Biochemist: The target is eukaryotic translation initiation factor 5A: MTEVETFESAGEVAEKTYPIRAGEVKKGMIVMLKGFPCKVIEVTTSKTGKHGHAKANITGLDIFTGAKKVDISPTSHNMTAPFVTVSSYTLLDVSEDGFCSLMDEAGETREDLKCPDSNSPDSELGDKIRAALEAGKDVSVTVTKAMDSEVITDYKEQDAA

The starting minibinder is: QSFYDFFSSKKLTAEEVIERIKAQPKFSGVEAEEKDGFLEIRFKNYTIAIPESVLNENSLDYLIEILDELKKQ

Predicted complex (target, then binder):
């Protein structure tokens, strides 16, 4: 039995993006900067002295690597923003090679995501996750997905019942 | 088929988007909240956030495609 394949959205980018005007970009939004999904940390607007083109100078941190990216775009131009999906999983274990065993609400498991290391945006996150698990806490992790990339970006812990 | 086509689509309020999604039985577990100019959509263990300013028929279609993918997972 074959299912009908879903057509991709219109436009040059996969269906997982939408346009936003550069002048409407604000701190906390996720937008593509230099081709990478970034969480915006600073926006400054410059007015050129010659009725020029108001320009937004947008600084963000790559949501997967933490790398700072800067783009400058006229405020009237469109930028691209990814659809971002955030999901929660129960952390069952972290293997010696750093892969996390994660369980969803249905009880299904996956082991394809690595525990964050010191090169991640939060350099201490992986150590905190391991410490919570070693302390016997109930640990859940937050997974962020955008542009076909997935990484663990946060965690929560509770005392075991 | 371009960003211009995206913006020319009929604008929708967050309430209209929520109604359209919840009208489909396959999305009965969807919860939604408007917060700080964003529409947050929660489904199963997933959350999606999108600015209210870009909600229209096209962005609704994209949201439905994403929710369909999440349902299969």

Structural biologist: Every structure and effect here comes from a model's prediction, not from measurement.

Biochemist: What happens with Ile48→His in the binder's third strand?

Structural biologist: Ile48 grazes the target's Val84 and Thr85. The predicted effect is strongly negative, and the starting design remains the parent, the best so far. No reliable binding mode emerges; perhaps the imidazole ring fits poorly beside the target's strand.

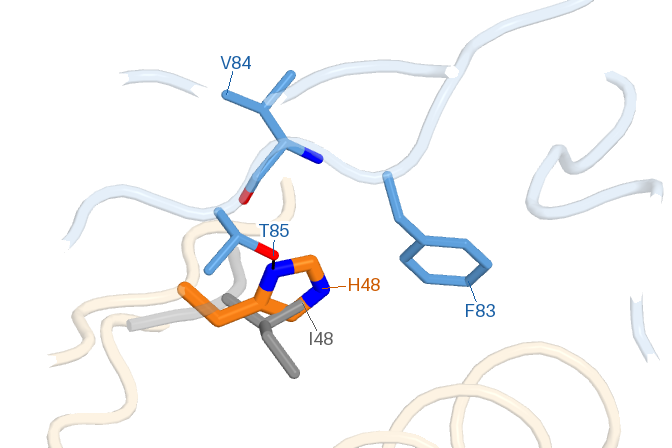
Ile48→His near the target's Phe83, Val84 and Thr85, with the old side chain gray, the new one orange and target residues blue. In every panel, a dashed line is a polar contact in that particular model; the description keeps to bonds found in a majority of the models.

Biochemist: And Glu69→Leu, in the binder's third helix?

Structural biologist: Glu69 has no consistent contact with the target. The predicted effect is negative, so the parent stays. The model cannot place this variant confidently, and the contacts don't explain why.

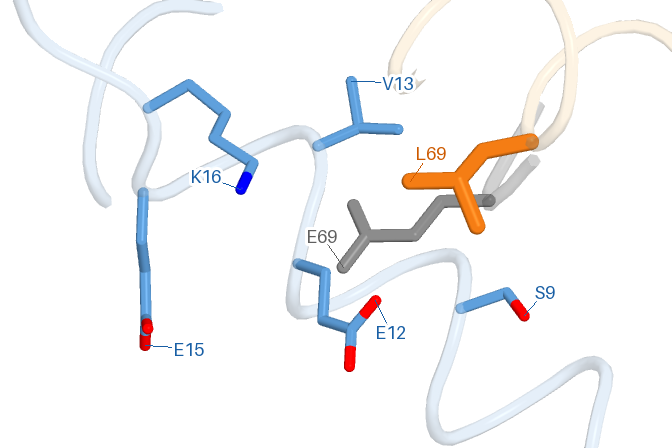
Glu69→Leu with the target's Glu12, Val13, Glu15 and Lys16.

Biochemist: What about Thr47→Ala/Ile66→Leu?

Structural biologist: Thr47, in the third strand, hydrogen-bonds backbone to backbone with the target's Val86, while Ile66, in the third helix, rests against the target's Phe83. The pair has a negative predicted effect and is dropped. Its placement is uncertain. Alanine favors strands less than threonine does, which might weaken the pairing, but neither substitution is isolated.

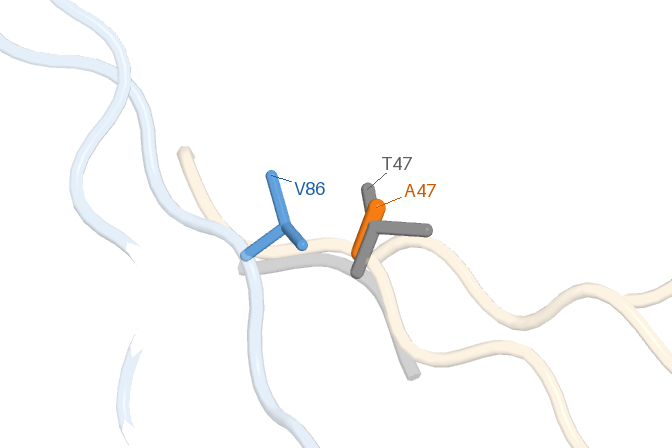
Thr47→Ala beside the target's Val86.

Biochemist: How does Tyr62→Leu fare?

Structural biologist: Tyr62, also in the third helix, lies against the target's Phe83. Here the predicted effect is positive, giving a new parent. Leucine keeps that contact, and the binder's Phe3 now reaches the target's Asn78. Replacing the large ring may let the binder settle better.

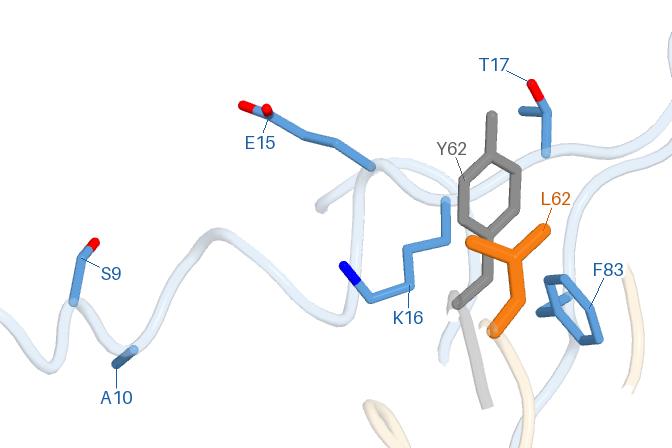
Tyr62→Leu with the target's Glu15, Lys16, Thr17 and Phe83.

Biochemist: From that parent, what does Phe3→Asp/Thr47→Met do?

Structural biologist: Phe3, in the first helix, touches the target's Pro19 and Asn78, and Thr47 makes its backbone bond to Val86. The predicted effect is positive, and both carry forward. Asp3 hydrogen-bonds to Asn78, while Met47 keeps the backbone bond and adds packing against Val86. Either gain could be responsible, though the binder's Asn45 loses touch with the target's Glu105.

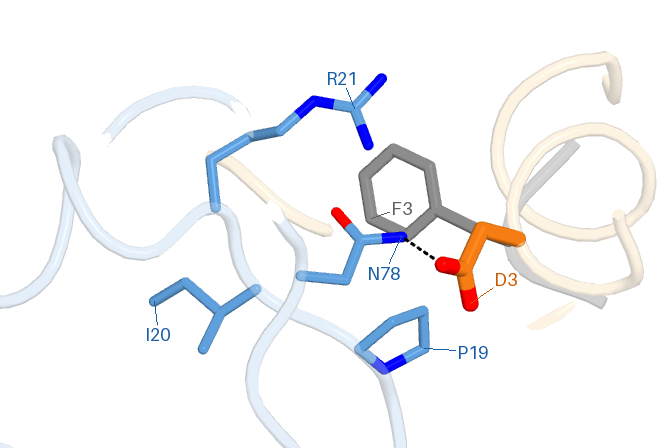
Phe3→Asp near the target's Pro19, Arg21 and Asn78.

Biochemist: And Glu65→Gly, in the third helix?

Structural biologist: Glu65 forms a salt bridge with the target's Lys16. The predicted effect is positive, so glycine joins the parent. It only brushes the target's Ala14, and the binder's Leu62 gains contact with the target's Glu15 while a few other contacts fade. Removing the side chain may let this target segment rearrange, outweighing the lost bridge.

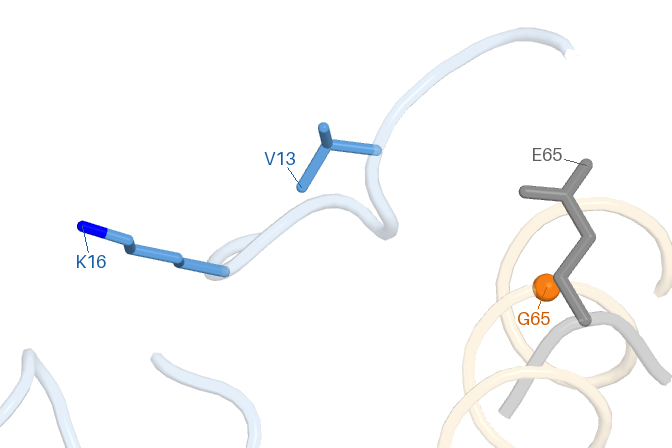
Glu65→Gly with the target's Val13 and Lys16.

Biochemist: What comes of Asp5→Phe/Asn45→Gln?

Structural biologist: Asp5, in the first helix, makes a salt bridge to the target's Arg21. Asn45, in a loop, hydrogen-bonds to the backbone of the target's Ser88 through both backbone and side chain. This step has a large negative predicted effect and is discarded. Phe5 finds no lasting partner; Gln45 touches the target's Glu105 but keeps only the backbone bond to Ser88. Either lost polar interaction could matter.

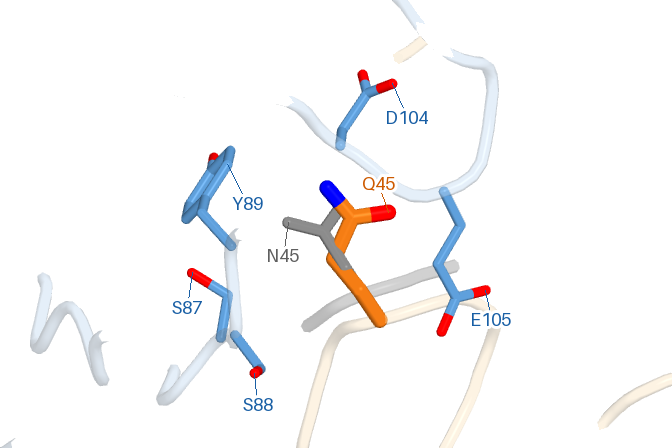
Asn45→Gln near the target's Ser87, Ser88 and Glu105.

Biochemist: What about Ile66→Glu?

Structural biologist: Ile66 sits against the target's Phe83. The predicted effect is neutral, leaving the parent unchanged. Glutamate still touches the ring, presumably through its methylene groups, so a branched hydrophobic residue seems unnecessary here.

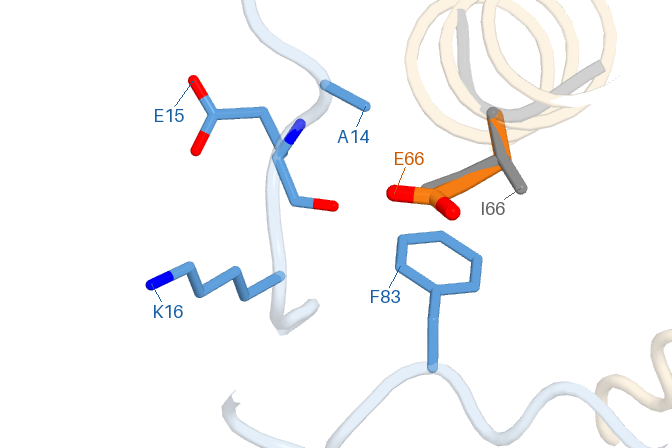
Ile66→Glu with the target's Ala14, Lys16 and Phe83.

Biochemist: And Pro51→Asp/Glu69→Arg?

Structural biologist: Pro51, in the third strand, nestles against the target's Tyr18 and Met29, while Glu69 now skims its Ala14. The predicted effect is sharply negative, and neither is kept. The model finds no dependable arrangement. A carboxylate may suit that hydrophobic patch poorly, though the charge reversal at 69 could contribute.

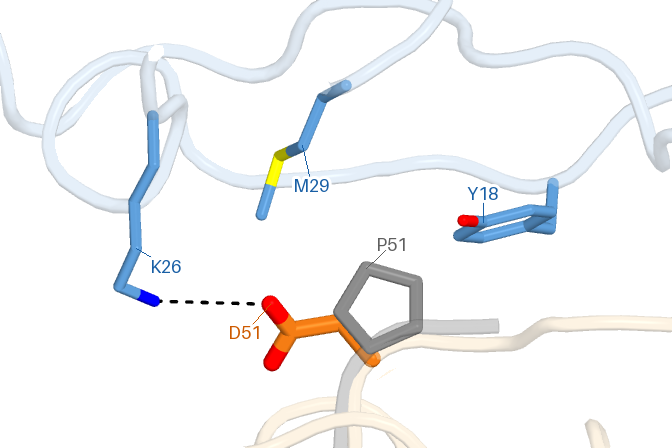
Pro51→Asp near the target's Tyr18, Lys26 and Met29.

Biochemist: How about Asn45→Phe/Ile48→Leu/Glu69→Asn?

Structural biologist: Asn45 bonds to the target's Ser88, Ile48 lightly touches its Phe83, Val84 and Thr85, and Glu69 skims its Ala14. Together they have a neutral predicted effect, so the parent stands. Phe45 gives up the hydrogen bonds but lies against the target's Ser87, Tyr89, Asp104 and Glu105. Leu48 stays peripheral, and Asn69 leans on Ala14. New packing may offset the lost bonds.

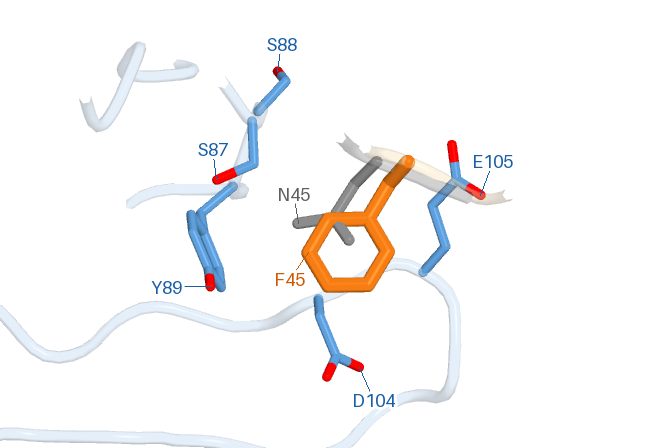
Asn45→Phe among the target's Ser87, Tyr89, Asp104 and Glu105.

Biochemist: What does Met47→Asn/Ile48→Thr/Glu69→Gln give?

Structural biologist: Met47 both bonds to and packs against the target's Val86; Ile48 and Glu69 make those same glancing contacts. The predicted effect is strongly negative, and all three are dropped. The complex no longer has a convincing geometry. Asparagine's low strand preference might disturb the pairing, but the other substitutions may share the blame.

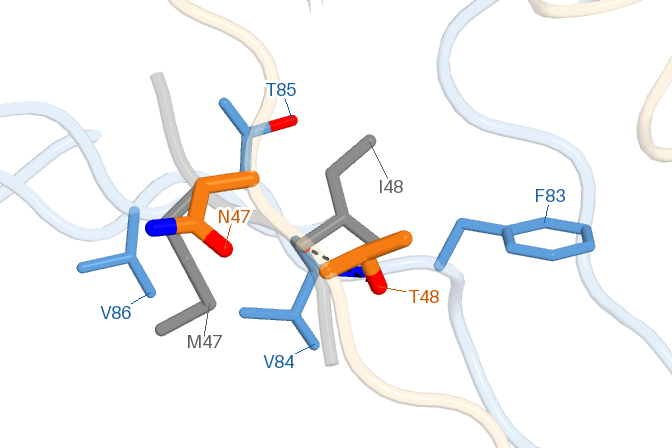
Met47→Asn/Ile48→Thr along the target's Phe83, Val84, Thr85 and Val86.

Biochemist: Back in the first helix, what about Phe6→Trp?

Structural biologist: Phe6 rests on the target's Pro19. The predicted effect is negative, so phenylalanine stays. Tryptophan touches both Pro19 and Tyr18, but the binder's Pro51 loses Tyr18 and its Leu62 loses the target's Glu15. The larger ring may nudge the binder out of position.

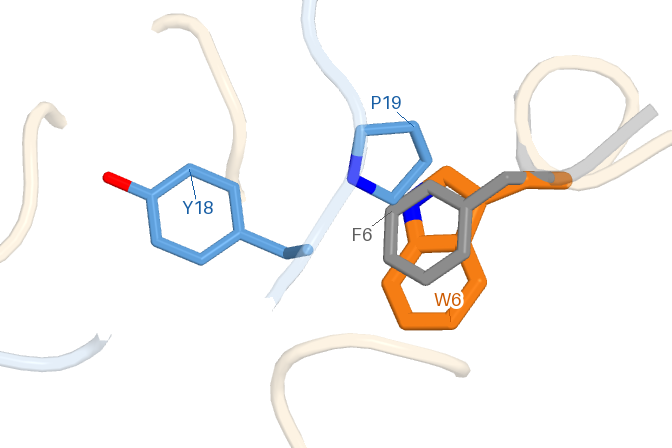
Phe6→Trp beside the target's Tyr18 and Pro19.

Biochemist: And Tyr4→Glu/Tyr46→His/Ile48→Val?

Structural biologist: Tyr4, in the first helix, has no stable target partner. Tyr46, in the third strand, covers the target's Thr85 and Ser87, and Ile48 makes only light contact. A positive predicted effect makes this the new parent. Glu4 forms a salt bridge with the target's Arg21, His46 hydrogen-bonds to Ser87, and Val48 remains marginal. The new polar interactions plausibly help, especially as the same Pro51 and Leu62 contacts vanish as with tryptophan, but the credit can't be divided.

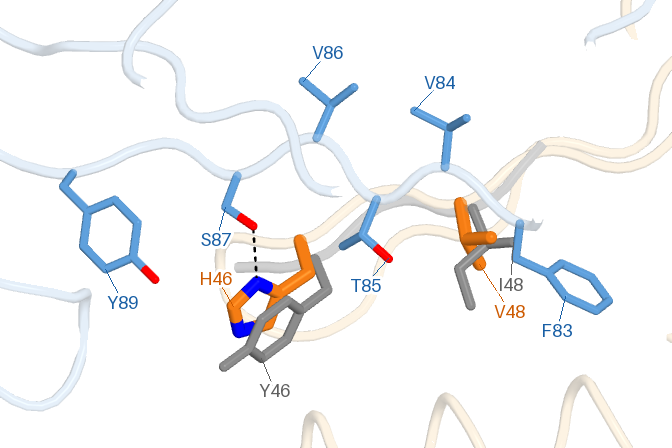
Tyr46→His/Ile48→Val with the target's Phe83, Val84, Thr85 and Ser87.

Biochemist: What happens with Phe7→Glu/Asn45→Gln/Val54→Leu?

Structural biologist: Phe7, in the first helix, spans the target's Pro19, Ile20, Arg21 and Asn78. Asn45 bonds to its Ser88 and touches Glu105, and Val54, in a loop, meets its Tyr18 and Ile20. The predicted effect is negative, and the parent holds. Glu7 makes no lasting contact, the binder's Asp3 loses Pro19 and Asn78, and Gln45 again lacks the side-chain bond. Leu54 keeps valine's partners. Losing the aromatic ring may loosen the first helix, though Gln45 is also suspect.

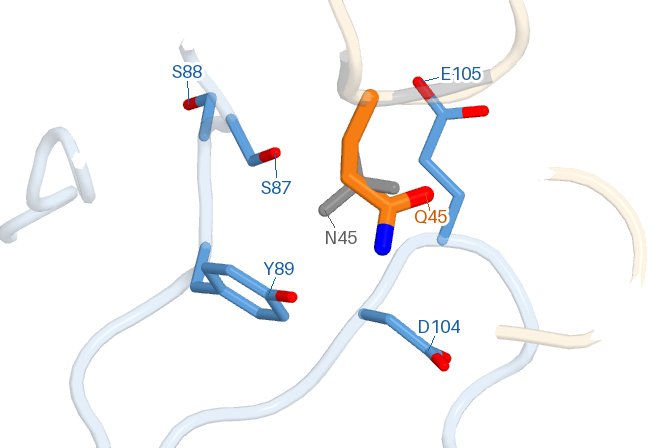
Asn45→Gln with the target's Ser88, Tyr89 and Glu105.

Biochemist: What about Ser59→Met/Leu62→Arg in the third helix?

Structural biologist: Ser59 has no regular target contact, and Leu62 lies against the target's Phe83. For this pair the predicted effect is positive, and both enter the parent. Met59 reaches the target's Tyr18 and Phe83. Arg62 retains Phe83, touches the target's Glu15 and hydrogen-bonds to the backbone of its Thr17. These long side chains probably cover the aromatic patch better, although the binder's Ile50 loses Tyr18 and its Leu70 loses the target's Thr85.

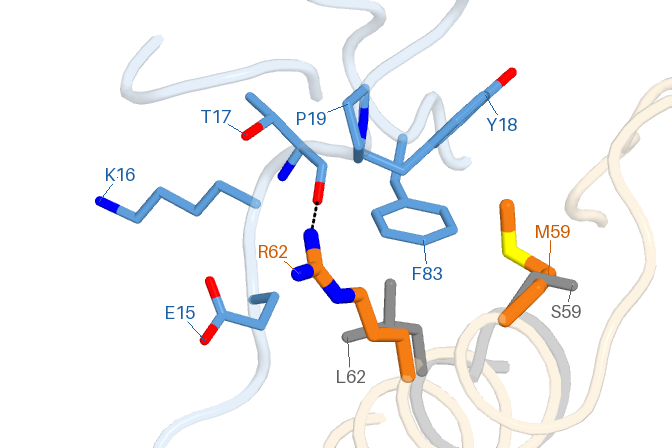
Ser59→Met/Leu62→Arg near the target's Glu15, Thr17, Tyr18 and Phe83.

Biochemist: And Val48→Asp/Ile66→Leu?

Structural biologist: Val48 now packs against the target's Thr85, and Ile66 against its Phe83. The predicted effect is neutral, so neither is retained. Asp48 adds a hydrogen bond to Thr85, while Leu66 only grazes Phe83 and Thr85. A polar gain may balance looser packing.

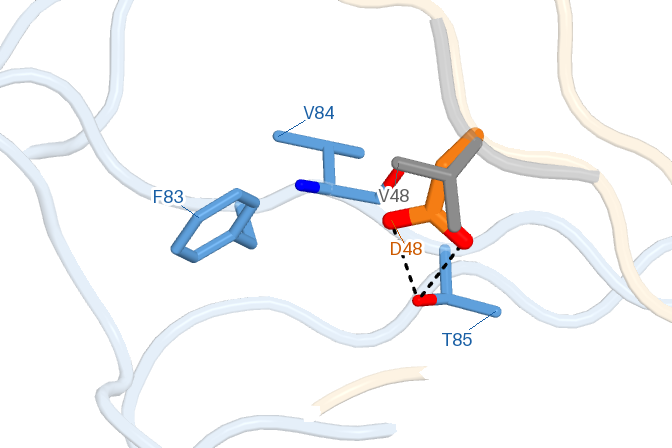
Val48→Asp beside the target's Phe83, Val84 and Thr85.

Biochemist: Which design comes out best overall?

Structural biologist: The parent made by Ser59→Met/Leu62→Arg. Its modelled interface is confident, and the predicted effect relative to the start is strongly positive.

Its sequence is: QSDEDFFSSKKLTAEEVIERIKAQPKFSGVEAEEKDGFLEIRFKNHMVAIPESVLNENMLDRLIGILDELKKQ

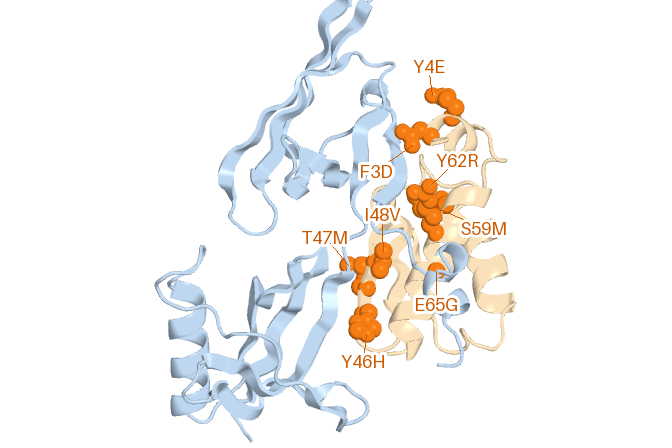
The whole final complex, with the target pale blue, the binder pale orange and side chains differing from the start as orange spheres.

Biochemist: So what does this target want from a binder?

Structural biologist: The predictions favor backbone pairing with the target's Val86 and Ser88, supported on the binder by Asn45, a hydrogen-bonding His46 and a strand-compatible Met47. They favor nonpolar cover for the target's Tyr18, Pro19, Ile20, Met29 and Phe83, supplied by the binder's Phe6, Phe7, Phe38, Ile50, Pro51, Val54 and Met59. Around that core, the binder's Asp3 and Glu4 suit the target's Asn78 and Arg21, and its Arg62 combines packing with a bond to the target's backbone. Glycine is preferred to glutamate at binder position 65, while 66 tolerates glutamate.

Taken singly, tryptophan at 6, histidine at 48 and leucine at 69 are disfavored. With less certainty, because they appear only in combinations, the predictions also argue against acidic residues at 7 and 51, phenylalanine at 5, glutamine at 45, and alanine or asparagine at 47.